Scientist: The target is a ricin B lectin domain-containing protein from Enterobacterales.

Target sequence: MTMKKYILAVFSLLFISHQSYAEPAVTDSFTFKGHKITLTQNQQKCQLEVSSSDQKKLHPLALTAPCYFLRNGDSDPQSYRYPDVNVEAAFIVLGNPVSADEREIWNLSSDIQCGTQGQGLLFDGVRFSVSQKTLNRILICKDKGSDEKNYRFLCN

Starting minibinder sequence: SDEDTYFLFNVDPAHITIEMGKIFPFYNGKPIPADDEEIKEFLKENFTLRQVEYIYDRVKESFSPGSDAELILAEVIEEMRKAQ

Predicted starting complex, target first:
């Protein structure tokens, strides 16, 4: 009697726990000057989360998922400093994945991530912001770095 | 505006950028001072015909007709097709 009741309850809990719902996916993250910076996506939209201690700030991006930080062989994203425009660090977020046709044209292996658009994550020494400009009609791959001019272009 | 349009195409270790309707070649991340003929040779040495055609189509969509980049790419395409 008691074991039959537990079996029915366990099956009911298991069925409830398998109910699916949309969750944002973390696609990339790193730490910079005490801030945890996390890229998330929901469906095809990308968002930056910047958090420290007790604060979180969310920045929607004008990019299509999957999104990731551009690196050049290092564990941390590639960055540049432009004091003349009050930028202590500029990072690039890549998105808008290459098409199958572009993979063929550019001989990209199936496991390399490449984007056709970019947007800046900018740090002024106090706060992060996302760039108003985007890099468009580019072809840049995740760990291949980029020319400094791309970073500069995104600053204002 | 053409000033707000910026392209980058990478075939490691070479890449080009295109801004203001002009092509700028790079090797190992460093700019290469190049005249138009040197840019054409750089493109033929480092890119395939399909890649140059891809770049050409993007340039035609984004810059005013007759830009330096458009003219150089068209000449490279013609030369590469003849070499096939």
């Amino acid at each position: 009697m008691t074991m039959k009741k537990y079996i029915l309850a366990v099956f009911s809990l298991l069925f409830i726990s398998h109910q699916s719902y949309a969750e944002p996916a973390v696609t990339d993250s790193f730490t910079f000057k005490g801030h945890k910076i996390t890229l998330t996506q929901n469906q095809q939209k990308c968002q930056l989360e910047v958090s420290s201690s007790d604060q979180k700030k969310l920045h929607p991006l004008a990019l299509t998922a999957p999104c990731y930080f551009l690196r050049n062989g290092d564990s941390d994203p590639q960055s540049y400093r432009y004091p003349d425009v009050n930028v202590e660090a500029a990072f690039i977020v890549l998105g808008n994945p290459v098409s199958a046709d572009e993979r063929e044209i550019w001989n990209l292996s199936s496991d390399i991530q490449c984007g056709t658009q970019g947007q800046g994550l900018l740090f002024d020494g106090v706060r992060f912001s996302v760039s108003q400009k985007t890099l468009n009609r580019i072809l840049i791959c995740k760990d291949k770095g980029s020319d400094e001019k791309n970073y500069r272009f995104l600053c204002n | 505006s053409d000033e707000d349009t910026y392209f980058l195409f990478n075939v490691d270790p070479a890449h080009i950028t295109i801004e203001m309707g002009k092509i700028f070649p790079f090797y190992n991340g460093k700019p290469i001072p190049a005249d138009d003929e040197e840019i054409k040779e750089f493109l033929k040495e480092n890119f395939t015909l399909r890649q140059v055609e891809y770049i050409y189509d993007r340039v035609k969509e984004s810059f005013s007709p007759g830009s330096d980049a458009e003219l150089i790419l068209a000449e490279v395409i013609e030369e590469m097709r003849k070499a096939q």

Colleague: Every structure and binding outcome here is computed rather than measured.

Scientist: The first trial combines binder changes F9->Y in strand 1 and Q51->Y in helix 2. Both original residues touch target W106, and Q51 also touches target I105 and hydrogen-bonds to its backbone. Is the variant expected to keep, gain or lose binding?

Colleague: It is likely to lose a great deal, so the start remains the incumbent. No reliable pose emerges, and this pair cannot show which change is responsible.

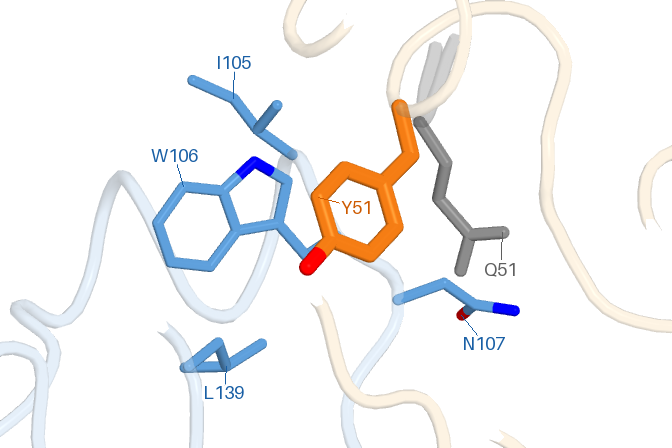
Q51->Y is shown with the old side chain gray, the new one orange, and target I105, W106, N107 and L139 blue. Dashes in these pictures mark polar contacts in a single prediction; the discussion ignores those that don't recur across predictions.

Scientist: Would Q51->Y alone, at that same contact with target I105 and W106, give me a better binder?

Colleague: No, a far worse one is predicted, again without a dependable pose. This change suffices for the loss, perhaps because tyrosine cannot reproduce glutamine's hydrogen bond.

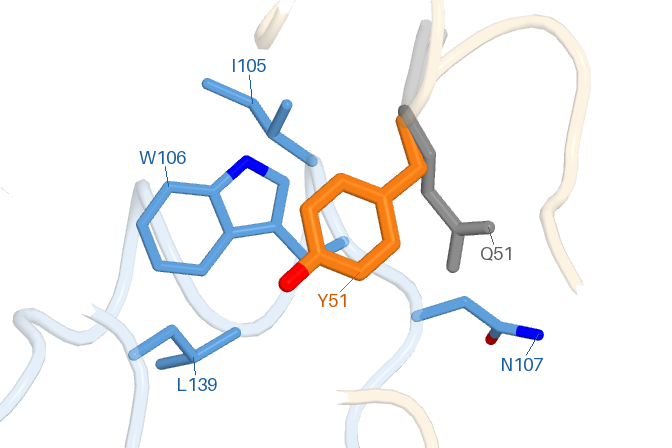
Q51->Y is shown beside target I105, W106, N107 and L139.

Scientist: Binder loop residue Y6 rests against target L135 and N150. Is Y6->I worse at binding than the incumbent?

Colleague: No, it is predicted to be better and becomes the incumbent. The pose shifts: I6 meets target R137, and the backbone hydrogen bond to target L139 passes from binder L8 to F7. A more compact hydrophobic residue may let the neighboring strand settle differently.

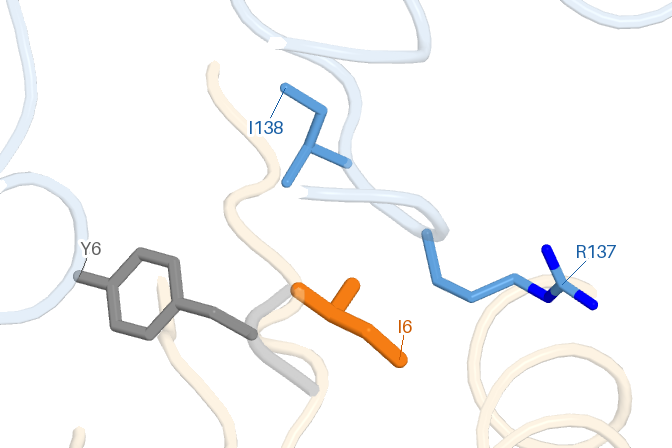
Y6->I is shown near target R137 and I138, with the old binder laid onto the new pose.

Scientist: Binder loop residue T5 touches target N150, while Q51 still holds target I105 and W106. Does T5->M with Q51->F leave binding unchanged?

Colleague: No, predicted binding falls sharply, and the pose is uncertain. Phenylalanine cannot donate a side-chain hydrogen bond, which may matter, but neither change is isolated.

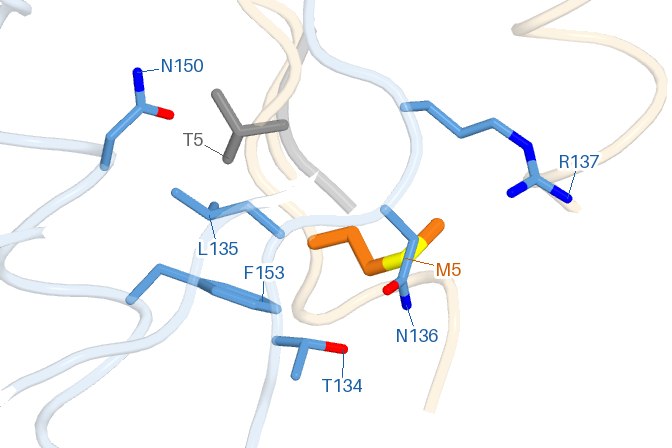
T5->M is shown near target L135, N150 and F153, with the variant laid onto the earlier pose.

Scientist: In binder strand 1, L8 now contacts target W106 and L139. Explain what L8->A does to binding.

Colleague: It enhances predicted binding and is carried forward. A8 fits against target I138 and I140 and takes back the backbone bond to L139, while binder I6 gains target K149, N150 and F153. The small methyl group probably lets the strands pair more comfortably.

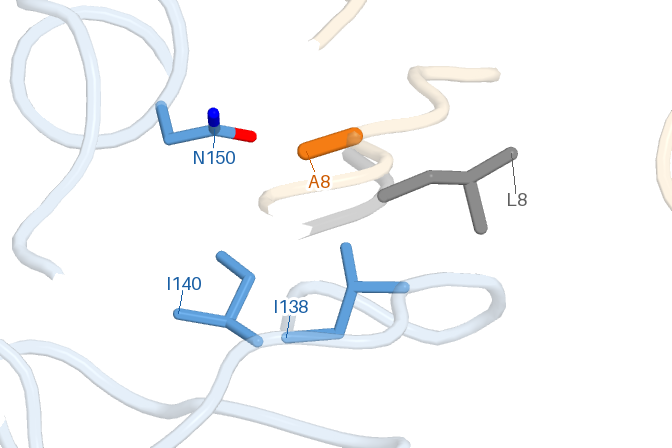
L8->A is shown near target I138, I140 and N150, with the old binder laid onto the new pose.

Scientist: I55 in binder helix 2 leans on target W106. Should I expect I55->V to keep, gain or lose binding?

Colleague: It is likely to keep it, and the incumbent stays. Valine still reaches W106, so the extra carbon seems dispensable.

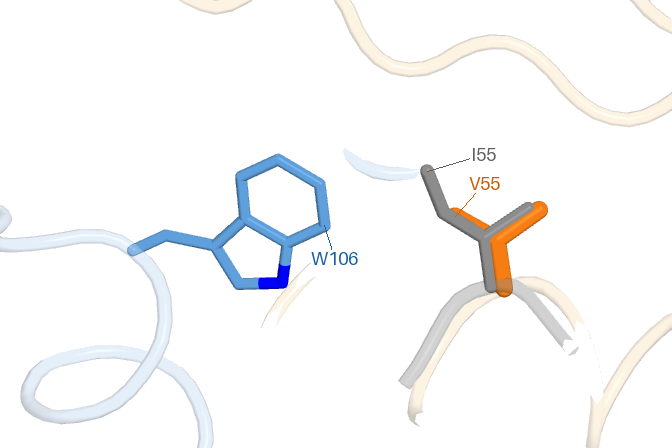
I55->V is shown beside target W106.

Scientist: F26 in binder strand 3 lies against target D147. Would ordering F26->A give me a better binder?

Colleague: No, a worse one, by prediction. Alanine hardly reaches D147. Binder N10 also loses contact with target I140, and binder R58 its salt bridge to target E102. The ring probably supplies reach that steadies the wider interface.

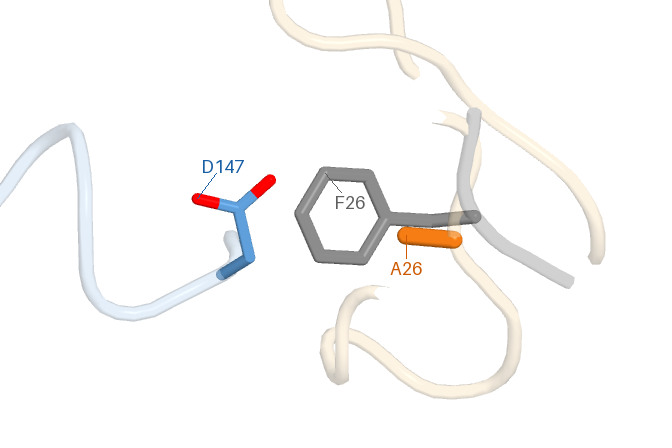
F26->A is shown beside target D147.

Scientist: F26->V with I55->F alters those same contacts with target D147 and W106. Does this variant bind worse than the incumbent?

Colleague: Yes, it is modelled as worse. F55 retains W106 and binder F9 gains target L139, but V26 only grazes D147. Shortening position 26 is a plausible cause, as with alanine, though F55 may contribute.

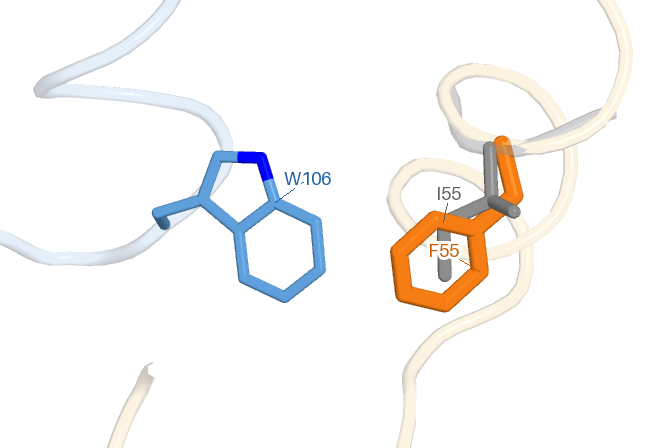
I55->F is shown beside target W106.

Scientist: E19 in binder strand 2 forms a salt bridge with target K149. Does E19->R leave binding unchanged?

Colleague: No, computed binding goes down. Arginine scarcely meets K149, binder I6 and T17 lose that lysine, and I6 also loses target N150. Placing a positive charge near another probably disturbs the whole patch.

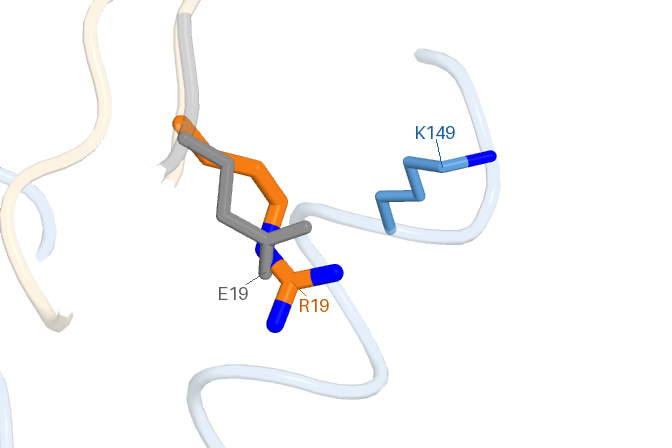
E19->R is shown beside target K149.

Scientist: Binder loop residue D12 salt-bridges to target K144, and Q51 sits against target I105 and W106. Explain what D12->Q with Q51->W does.

Colleague: Predicted binding is about unchanged, so neither is kept. Q12 has no lasting contact, while W51 preserves the packing and the bond to I105's backbone. Binder N10 and V11 gain target C141, though other contacts go, including binder F47's with W106. Tryptophan has an NH donor, like glutamine and unlike tyrosine or phenylalanine, which may explain the tolerance. However, the partner change and newer incumbent cloud that comparison.

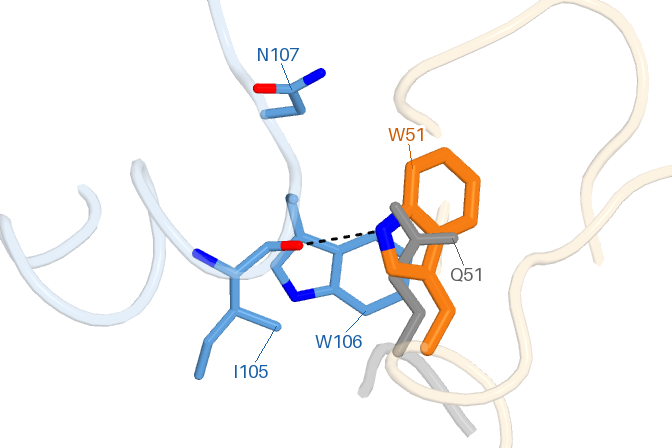
Q51->W is shown beside target I105, W106 and N107.

Scientist: R58 in binder helix 2 pairs with target E102. Is R58->K expected to keep, gain or lose binding?

Colleague: It is likely to keep it, without displacing the incumbent. Lysine finds no stable partner, and binder I6 loses target K149 and N150. The salt bridge apparently adds little.

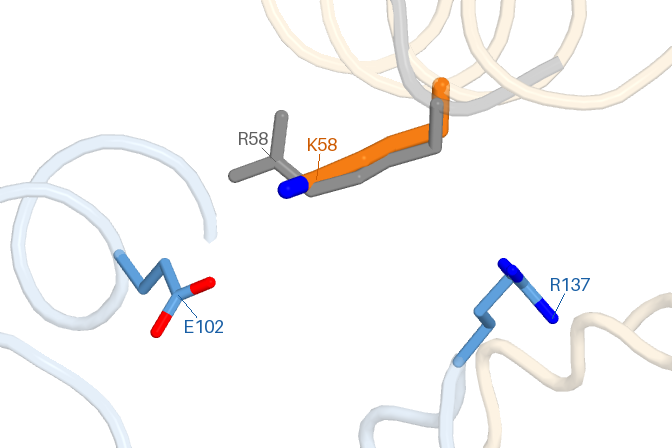
R58->K is shown with target E102 and R137.

Scientist: Binder loop residue D4 only brushes target F153. Would D4->A give me a better binder?

Colleague: No, an equivalent one is predicted, so D4 stays. Alanine is just as marginal at F153, suggesting a peripheral position, although binder I6 loses target K149.

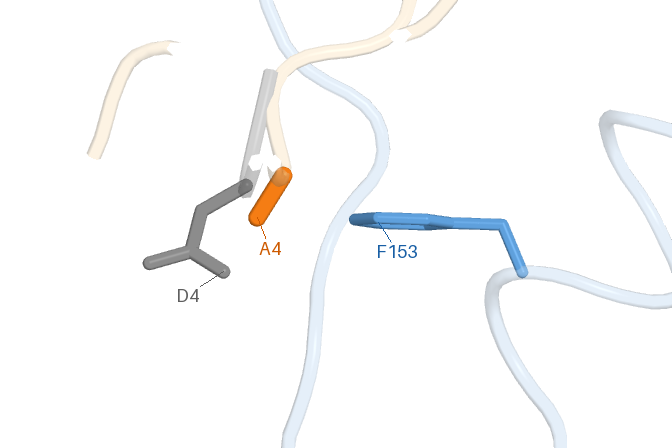
D4->A is shown near target F153.

Scientist: In that loop, I6 nestles against target K149, N150 and F153. Is I6->E worse at binding than the incumbent?

Colleague: Yes, far worse in the predictions. E6 keeps only F153, binder T17 loses target D147 and K149, and binder N10 loses target I140. Despite the nearby lysine, this site seems to prefer a nonpolar group, perhaps because shielding a carboxylate from water is costly.

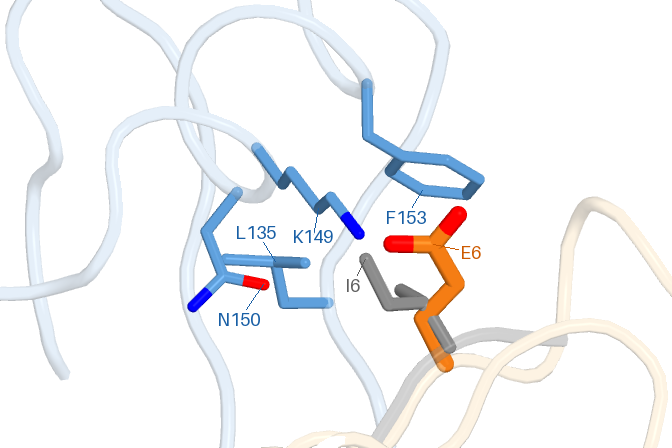
I6->E is shown among target L135, K149, N150 and F153.

Scientist: F7 in binder strand 1 touches target R137, and D12 still pairs with target K144. Does F7->L with D12->G leave binding unchanged?

Colleague: No, predicted binding goes up, making this the incumbent. L7 keeps R137, while G12 gives up K144. Binder N10 gains a backbone hydrogen bond with target C141, and binder V11 reaches target L108 and C141. Glycine may help extend the strand pairing, but these contacts also appear in the D12->Q pair without improvement, so neither change earns sole credit.

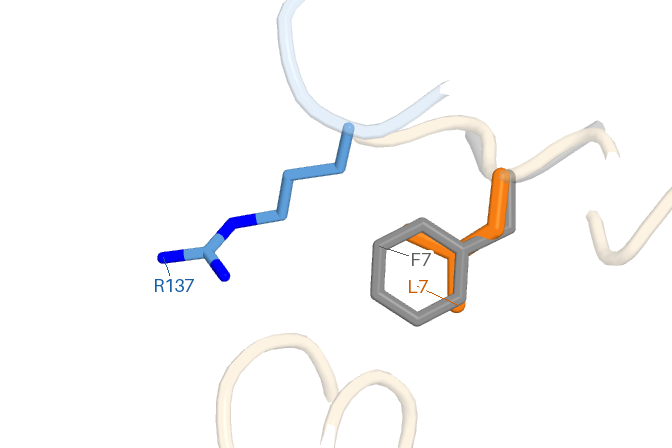
F7->L is shown beside target R137.

Scientist: N10 in binder strand 1 bonds to the backbones of target L139, C141 and G145 and touches I140. Explain what N10->D does to binding.

Colleague: It leaves modelled binding about the same and is not adopted. D10 keeps the strand pairing and I140 and hydrogen-bonds to target S146 instead of G145, but sits near negatively charged target D147. The gains and costs may cancel.

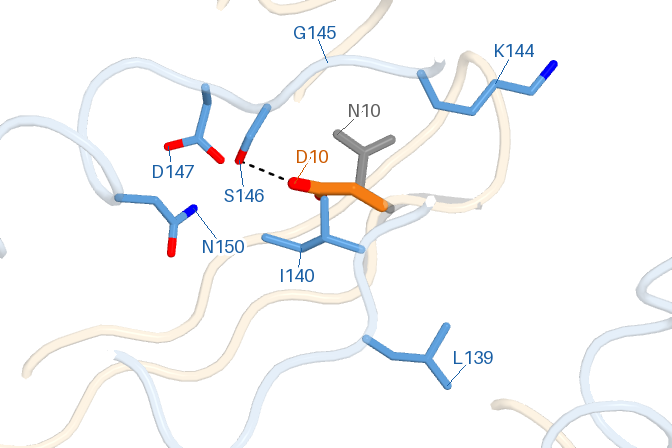
N10->D is shown with target L139, I140, G145, S146 and D147.

Scientist: Back in binder strand 2, E19->M removes the salt bridge to target K149. Is it expected to keep, gain or lose binding?

Colleague: It is likely to keep it, and the incumbent stands. Methionine lies along K149, and binder D4 gains a salt bridge to target K133. Packing against lysine's hydrocarbon stem may substitute for charge pairing, whereas arginine brings repulsion.

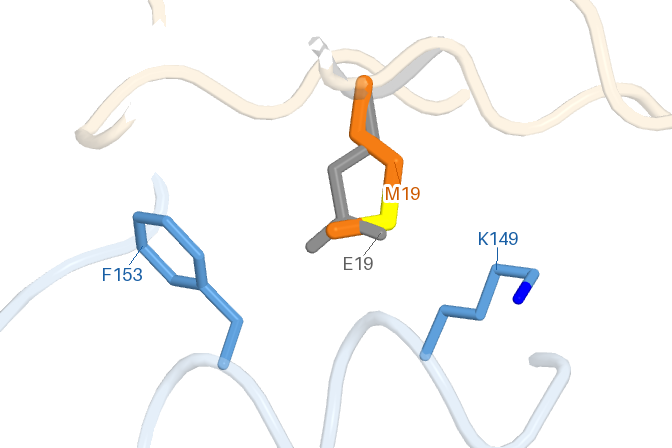
E19->M is shown with target K149 and F153.

Scientist: Binder I6 still contacts target K149, N150 and F153. Would restoring the loop's tyrosine through I6->Y give me a better binder?

Colleague: No, a far worse one is predicted. Tyrosine keeps those neighbors, adds target L135, and hydrogen-bonds to K149 and N150. Yet binder N10 loses its backbone bond to target C141, and binder T17 its bonds to target D147 and N150. The bulky ring seems to gain local contacts at the expense of the surrounding fit.

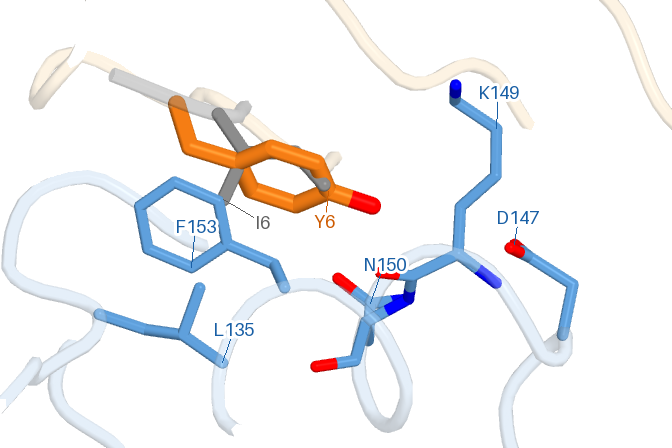
I6->Y is shown among target L135, D147, K149, N150 and F153.

Scientist: R50 in binder helix 2 salt-bridges to target E104 and touches I105. Is R50->H worse at binding than the incumbent?

Colleague: No, they are computed to be comparable, and R50 stays. Histidine keeps I105 without the salt bridge, suggesting that this charge pair contributes little.

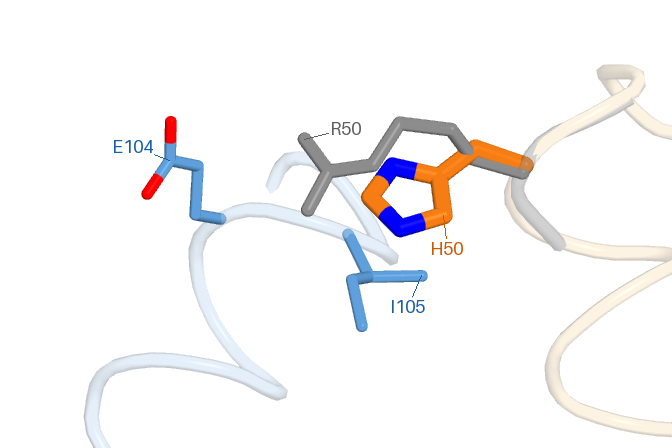
R50->H is shown beside target E104 and I105.

Scientist: Which design comes out best overall?

Colleague: The one carrying Y6->I, F7->L, L8->A and D12->G. It has a confidently modelled interface and is predicted to bind far better than the start.

Its sequence: SDEDTILAFNVGPAHITIEMGKIFPFYNGKPIPADDEEIKEFLKENFTLRQVEYIYDRVKESFSPGSDAELILAEVIEEMRKAQ

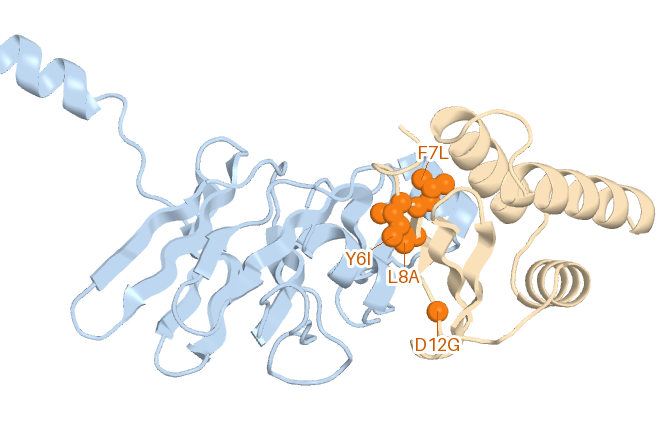
The final complex is shown with the target pale blue, the binder pale orange, and side chains that differ from the start as orange spheres.

Scientist: What does this target want from a binder?

Colleague: The predictions favor a binder strand whose positions 8 and 10 pair with the backbone of target L139 and C141, with small alanine at 8 and asparagine or aspartate at 10. Binder L7 and G12 are favored as a pair. Target W106 is surrounded by binder F9, V11, F47, Y54 and I55, where valine also serves. Beside them, position 51 appears to need an NH donor for the backbone of target I105.

Around target D147, K149, N150 and F153, the predictions favor compact, nonpolar isoleucine at binder position 6, glutamate or methionine at 19, and a large side chain such as phenylalanine at 26, with T17's hydrogen bonds intact. Salt bridges from binder positions 50 and 58 look optional. The predictions argue against tyrosine or glutamate at 6, arginine at 19, small residues at 26, and tyrosine or probably phenylalanine at 51.